Changing a minibinder against a staphylococcal CHAP domain

Our target is a CHAP domain-containing protein from Staphylococcus epidermidis.

Target sequence: GVSLSNARSASGNLYTSGQCTYYVFDRVGGTIGSTWGNANNWANAAARSGYTVNNSPAKGAILQTSQGAYGHVAYVEGVNSNGSIRVSEMNYGHGAGVVTSRTISASQAASYNYIH

Starting binder: SKAHRDAEEAVKAVAKAEGDEKEYSRLFNGALNGIPGYDERLLRKLAKAKDKRLRKRALRAIKRLYKANKAKDAKEISRMVDKLLQ

The two are predicted to dock like this:
Amino acid sequence: GVSLSNARSASGNLYTSGQCTYYVFDRVGGTIGSTWGNANNWANAAARSGYTVNNSPAKGAILQTSQGAYGHVAYVEGVNSNGSIRVSEMNYGHGAGVVTSRTISASQAASYNYIH
Amino acid sequence: SKAHRDAEEAVKAVAKAEGDEKEYSRLFNGALNGIPGYDERLLRKLAKAKDKRLRKRALRAIKRLYKANKAKDAKEISRMVDKLLQ
């Protein structure tokens, strides 16, 4: 199967600058589809493209949620021993183009999709 | 998209009429990006707006936006909007 670690890198980033999708595409090194659309479609698009999609966070995975009008994606920077995770993301309440980090509790983390 | 532009314009019109542009913008952007609770806070704040025509237009535009983007919570948003429009 396809994974973030074995997929070919795209040569450019076609996602809208300043948006969460743009940031995550760049952060993973372009190893995902260039035309997966809004964040709320990314889990389905990844699965159709052969990536593993589950509810288990891992360092380097893409957090994906379809909550909100467009959904949201973030990059999993680390998983703590208690199951909470640290993510980095763009445009999550702080403005387009603004990269921030947060810690997500283990219980909330289990509610999201993860693309590996 | 047209649904996005319509929702943004409608919410901005309410925000301008209420003199509260920063808070409406914050809630709108957070709702679009799936920040927990921002959609509910936005809808309830819109429902309290004084201008009935403007608030109804904004509530309906948000319902249409969530439906148009096939948002996971589109049914929940639709139920909330319909109740608030009663």

All the structures and binding effects here come from computation rather than measurement.

Variant 1. We begin with glutamate in place of the binder's Ile35, which is predicted to diminish binding relative to the starting design, our first baseline. This loop isoleucine rests against the target's Tyr92, and with glutamate no reliable complex emerges. A charged group probably suits that aromatic surface less well than a hydrocarbon does.

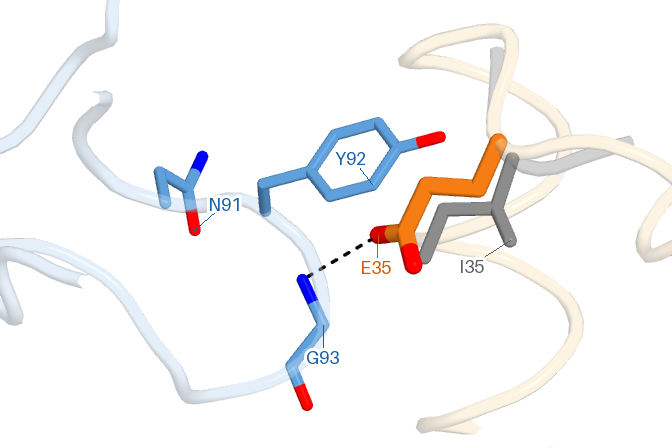
Glutamate (orange) in place of Ile35 (gray), with the target's Asn91, Tyr92 and Gly93 in blue. Dashes in these pictures mark polar contacts in a single prediction; the text follows the consensus of the predictions, so the two can differ.

Variant 2. Phenylalanine in place of Tyr24, aspartate in place of Pro36 and asparagine in place of Lys70 are predicted to diminish binding sharply. In the baseline, Tyr24 in helix 2 has no steady partner, while loop residues Pro36 and Lys70 only graze the target. The variant cannot be placed with confidence, and these sparse contacts don't explain why.

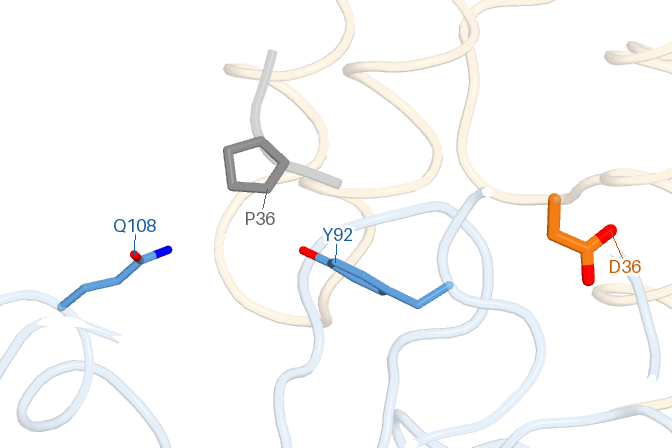
Aspartate in place of Pro36, overlaid on the baseline pose near the target's Tyr92 and Gln108.

Variant 3. With tyrosine in place of Leu32, tryptophan in place of Gly34 and glutamate in place of Tyr66, predicted binding diminishes greatly. Leu32, in helix 2, lies against the target's Ala69 and Tyr70 and hydrogen-bonds to them backbone to backbone. The binder's loop Gly34 skims the surface, and its Tyr66, in helix 4, covers the target's Gly68 and Ala69. No convincing pose remains, perhaps because added bulk and charge disturb this close fit.

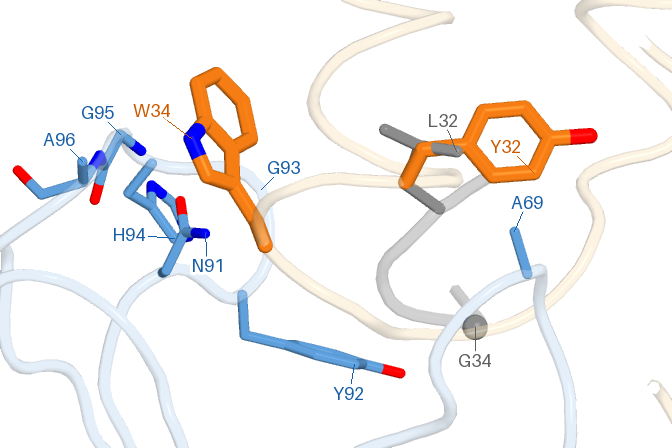
Tyrosine in place of Leu32 and tryptophan in place of Gly34, overlaid on the baseline pose near the target's Ala69 and Asn91 through Ala96.

Variant 4. Next come serine in place of Leu32, phenylalanine in place of Asn33 and leucine in place of Asp73, together predicted to diminish binding severely. Asn33 in helix 2 and Asp73 in helix 5 originally hydrogen-bond to the target's backbone at Asn91 and Gly68, respectively. Their replacements lack polar side chains, and serine offers little packing surface. With the new pose uncertain, we cannot single out a cause.

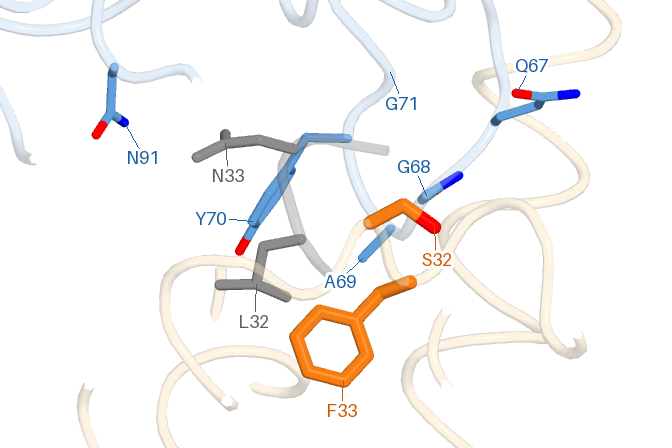
Serine in place of Leu32 and phenylalanine in place of Asn33, overlaid on the baseline pose near the target's Gln67 through Gly71 and Asn91.

Variant 5. Glycine in place of Leu32, valine in place of Pro36 and tyrosine in place of Asn69 are predicted to diminish binding. The binder's Asn69, in helix 4, joins Leu32 against the target's Ala69 and Tyr70. Removing one side chain and enlarging the other may spoil that shared packing, though we have no trustworthy structure to check.

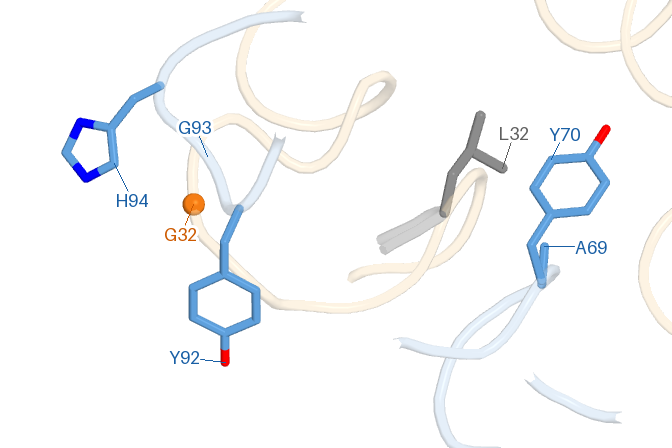
Glycine in place of Leu32, overlaid on the baseline pose near the target's Ala69, Tyr70 and Tyr92.

Variant 6. Put alanine in place of Gly34 and phenylalanine in place of Leu65, and modelled binding diminishes steeply. Gly34 lightly touches the target's Gln67, Gly68 and Tyr92, while Leu65, in helix 4, meets the target's Ala69. Both replacements are larger, so crowding could explain why the binder finds no clear position.

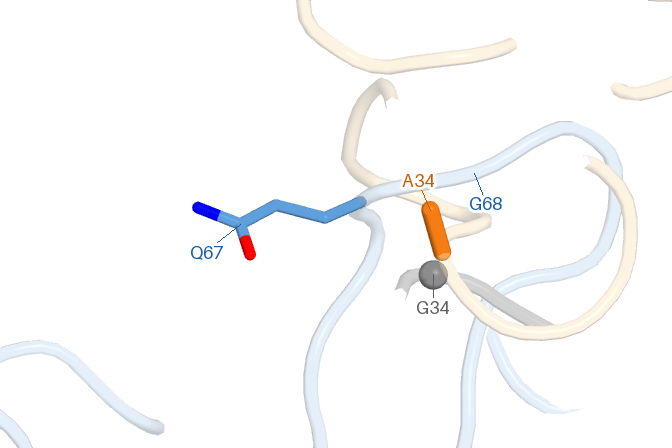
Alanine in place of Gly34, overlaid on the baseline pose near the target's Gln67 and Gly68.

Variant 7. Valine in place of both Leu32 and Asn69, with asparagine in place of Lys70, is predicted to boost binding. Val32 preserves leucine's contacts, and Asn70 brushes the target's Asn40 as lysine did. Val69 still sits against the target's Ala69 and Tyr70, although backbone hydrogen bonds to the target's Asn40 and Ser66 disappear. A nonpolar residue at binder position 69 may suit this patch better. All three changes enter the baseline.

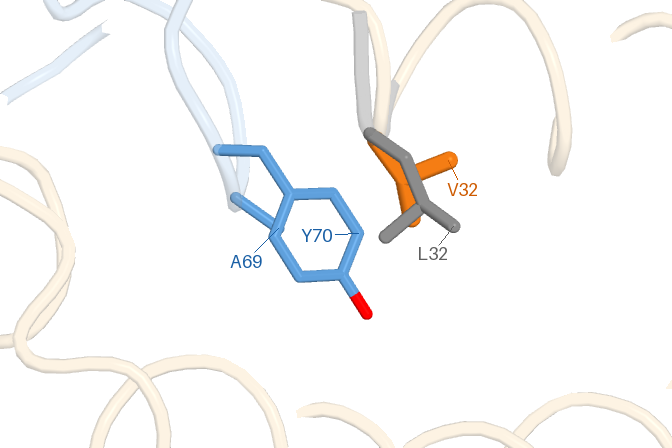
Valine in place of Leu32, beside the target's Ala69 and Tyr70.

Variant 8. Now take leucine in place of His4 and methionine in place of Asp73, a pair predicted to boost binding. In helix 1, Leu4 gives up histidine's hydrogen bond to the target's Tyr70 but keeps the packing. Met73 trades a hydrogen bond for packing against the target's Gln67 and Gly68. Elsewhere, the binder's Ala31, Asn33 and Val69 gain hydrogen bonds while its Ala71 and Lys72 lose packing, suggesting that the interface resettles. We carry both changes forward.

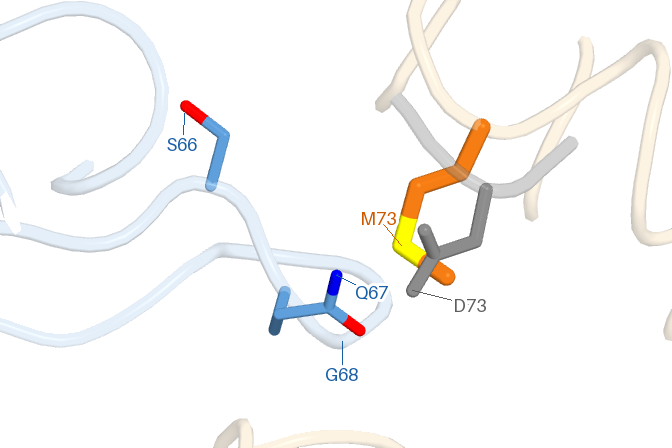
Methionine in place of Asp73, beside the target's Ser66, Gln67 and Gly68.

Variant 9. On its own, aspartate in place of Pro36 is predicted to boost binding. Where proline hardly reached the target, aspartate hydrogen-bonds to the target's Gln108 and Tyr112 and leans on that tyrosine. Their amide and hydroxyl are natural donors for a carboxylate, which likely explains the gain. Asp36 joins the baseline, so the loss in variant 2 presumably reflects its companions or the earlier background.

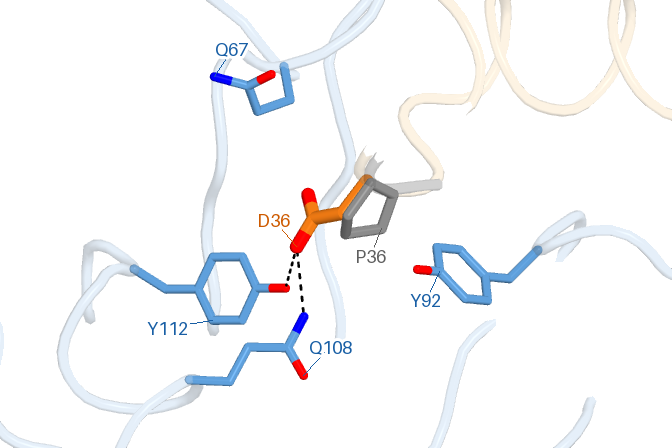
Aspartate in place of Pro36, with the target's Gln67, Tyr92, Gln108 and Tyr112.

Variant 10. Asparagine in place of Val69 restores the starting residue and is predicted to diminish binding drastically. Valine lay against the target's Ala69 and Tyr70; asparagine leaves no dependable pose. This supports a preference for nonpolar packing here, although the starting design did accommodate asparagine.

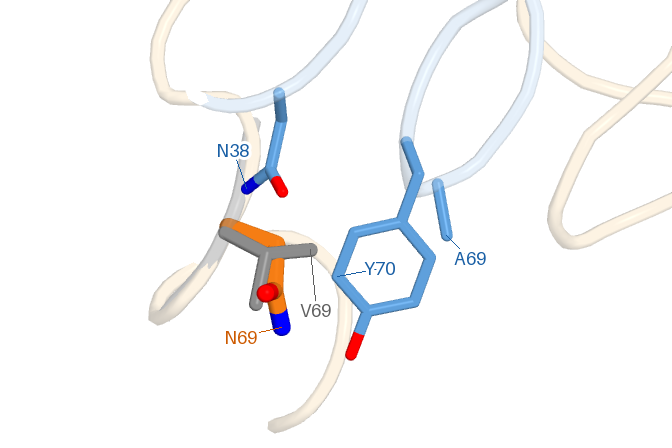
Asparagine in place of Val69, overlaid on the baseline pose near the target's Asn38, Ala69 and Tyr70.

Variant 11. With leucine in place of both Ala31 and Asn33, and valine in place of Ile35, expected binding diminishes sharply. In the baseline, Ala31 in helix 2 bonds to the backbone of the target's Ala69, Asn33 bonds to its Asn91, and Ile35 meets its Tyr92. The new arrangement is unresolved, but losing the amide and shortening the isoleucine could each contribute.

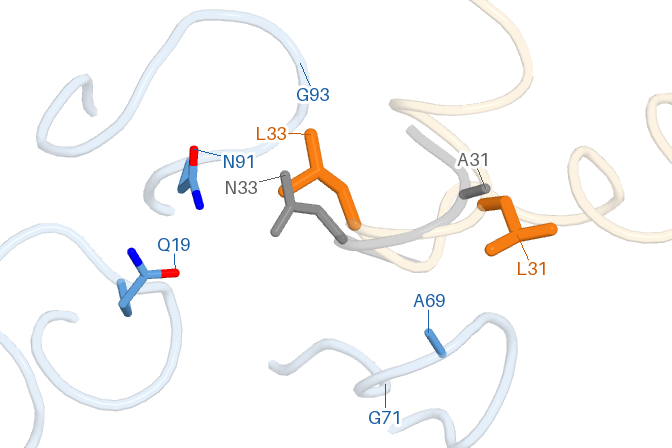
Leucine in place of Asn33 and Ala31, near the target's Gln19, Ala69 and Asn91.

Variant 12. Glutamate in place of Ala13, phenylalanine in place of Arg26, methionine in place of Ala31 and leucine in place of Val32 are together predicted to boost binding. Glu13, in helix 1, has no steady target contact, and Phe26, in helix 2, just reaches the target's Gly93. Met31 and Leu32 keep the existing contacts with the target's Ala69 and Tyr70, while Met73 slips off its Gly68. These contacts don't explain the gain. All four changes pass into the baseline.

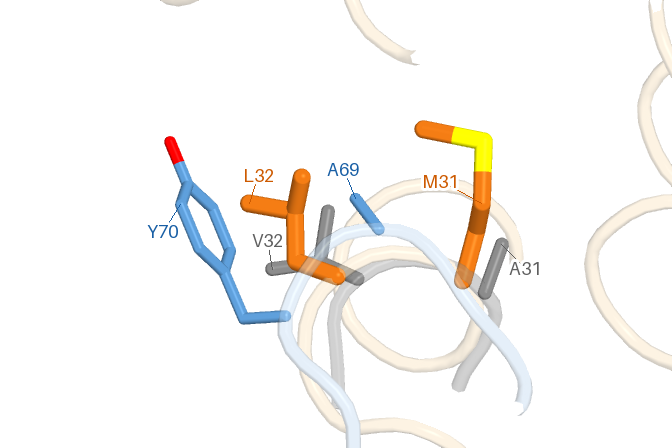
Leucine in place of Val32 and methionine in place of Ala31, beside the target's Ala69 and Tyr70.

Variant 13. Leucine in place of Asp36 is predicted to diminish binding. It fits against the target's Gln67 and Gln108 but forfeits the hydrogen bonds to Gln108 and Tyr112. Packing alone seems a poorer match for these polar partners.

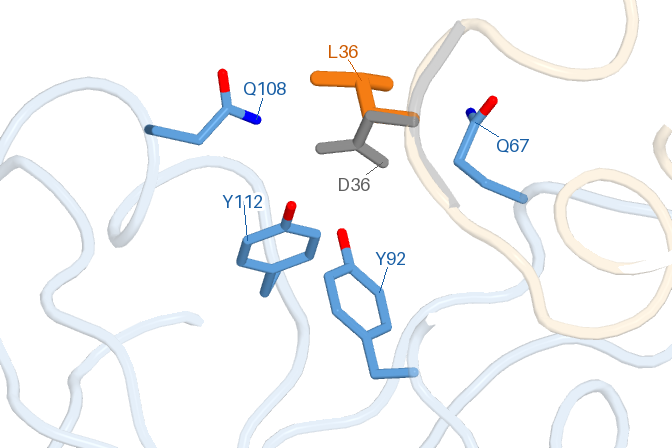
Leucine in place of Asp36, with the target's Gln67, Gln108 and Tyr112.

Variant 14. Here we have glutamate in place of both Asp36 and Ala74, glycine in place of Asn70 and aspartate in place of Met73, and predicted binding diminishes greatly. Glu36 keeps both hydrogen bonds, and position 74, in helix 5, still has no steady partner. However, Gly70 loses the bonds that Asn70 by now makes to the target's backbone at Ser66 and Gly68, and Asp73 only grazes the target's Gln67. The binder's Leu4 packing and Val69 backbone bond also go. These losses probably outweigh the contacts gained by its Asn33, Ala71 and Lys72.

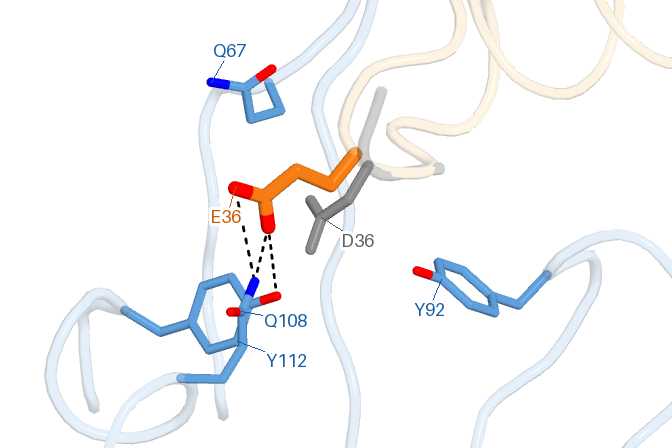
Glutamate in place of Asp36, with the target's Gln67, Tyr92, Gln108 and Tyr112.

Variant 15. Phenylalanine in place of Ile35 is predicted to diminish binding strongly. The ring extends beyond the target's Tyr92 to Asn91 and Gly93, and the binder's Asn70 gains packing, yet Leu4 loses its hold on the target's Tyr70. The extra bulk may shift the binder, so broader local contact need not help.

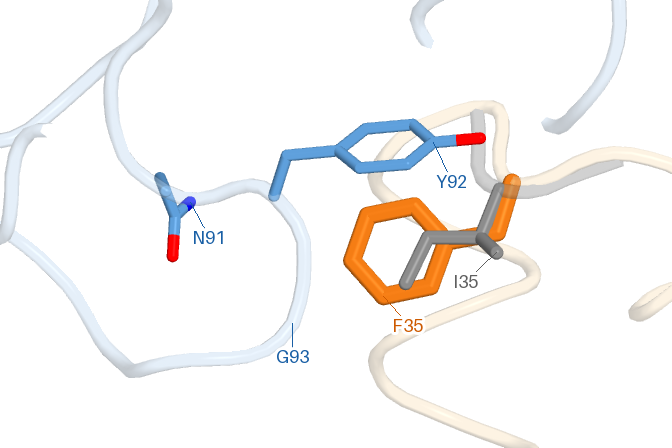
Phenylalanine in place of Ile35, beside the target's Asn91, Tyr92 and Gly93.

Variant 16. In helix 5, glutamate in place of Lys72 and serine in place of Met73 greatly diminish computed binding. Glu72 turns a glancing contact with the target's Ser66 into packing and a hydrogen bond, but Ser73 loses methionine's contact with the target's Gln67. The binder's Leu4, Val69 and Asn70 lose contacts too, so the local gain apparently cannot offset the wider loosening.

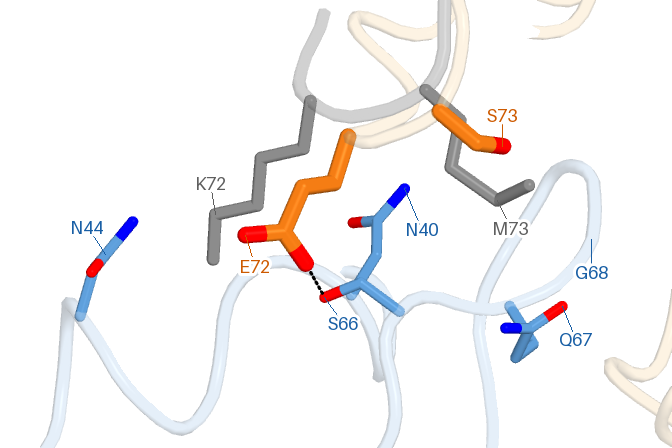
Glutamate in place of Lys72 and serine in place of Met73, near the target's Asn40, Asn44 and Ser66 through Gly68.

Variant 17. Tyrosine in place of Ser1 and valine in place of Leu4 are predicted to diminish binding sharply. At the binder's tip, Tyr1 loses serine's faint contact with the target's Tyr70, and Val4 scarcely reaches that ring. Although the binder's Asn70 gains packing on the target's Asn40, valine may simply be too short; the paired change leaves this unproven.

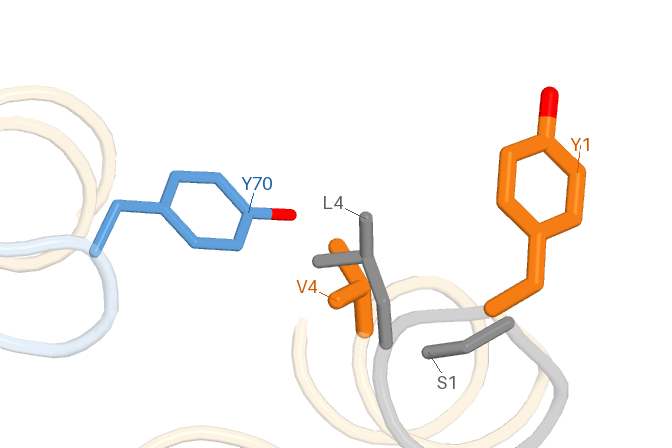
Valine in place of Leu4 and tyrosine in place of Ser1, near the target's Tyr70.

Our best design is therefore variant 12, which builds on variants 7, 8 and 9 and is predicted to bind far better than the start, with a confidently modelled interface.

Final binder: SKALRDAEEAVKEVAKAEGDEKEYSFLFNGMLNGIDGYDERLLRKLAKAKDKRLRKRALRAIKRLYKAVNAKMAKEISRMVDKLLQ

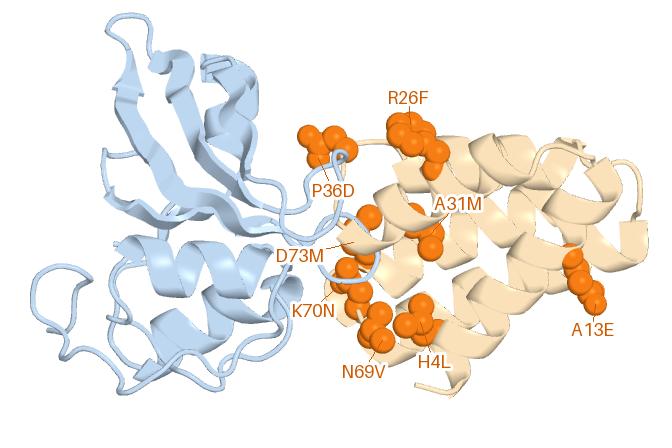
The final complex, with the target pale blue, the binder pale orange and side chains that differ from the start as orange spheres.

So what does this target want? The predictions favor nonpolar cover for its loop from Gln67 to Tyr70, supplied by the binder's Leu4, Leu32, Leu65, Tyr66, Val69 and Met73. Valine also serves at binder position 32, and the backbone at positions 31 and 32 hydrogen-bonds to that same loop. Against the target's Tyr92, they prefer isoleucine at binder position 35.

Around that packing, they favor well-placed polar groups: Asn33 for the target's Asn91, Asp36 for its Gln108 and Tyr112, and Asn70 for its backbone at Ser66 and Gly68.

Single changes give the clearest predicted warnings: avoid glutamate or phenylalanine at binder position 35, leucine at 36 and asparagine at 69. Combined changes argue more tentatively against enlarging the binder's Gly34, making Asn33 nonpolar, shortening Leu4 or Met73, and reducing Leu32 to serine or glycine.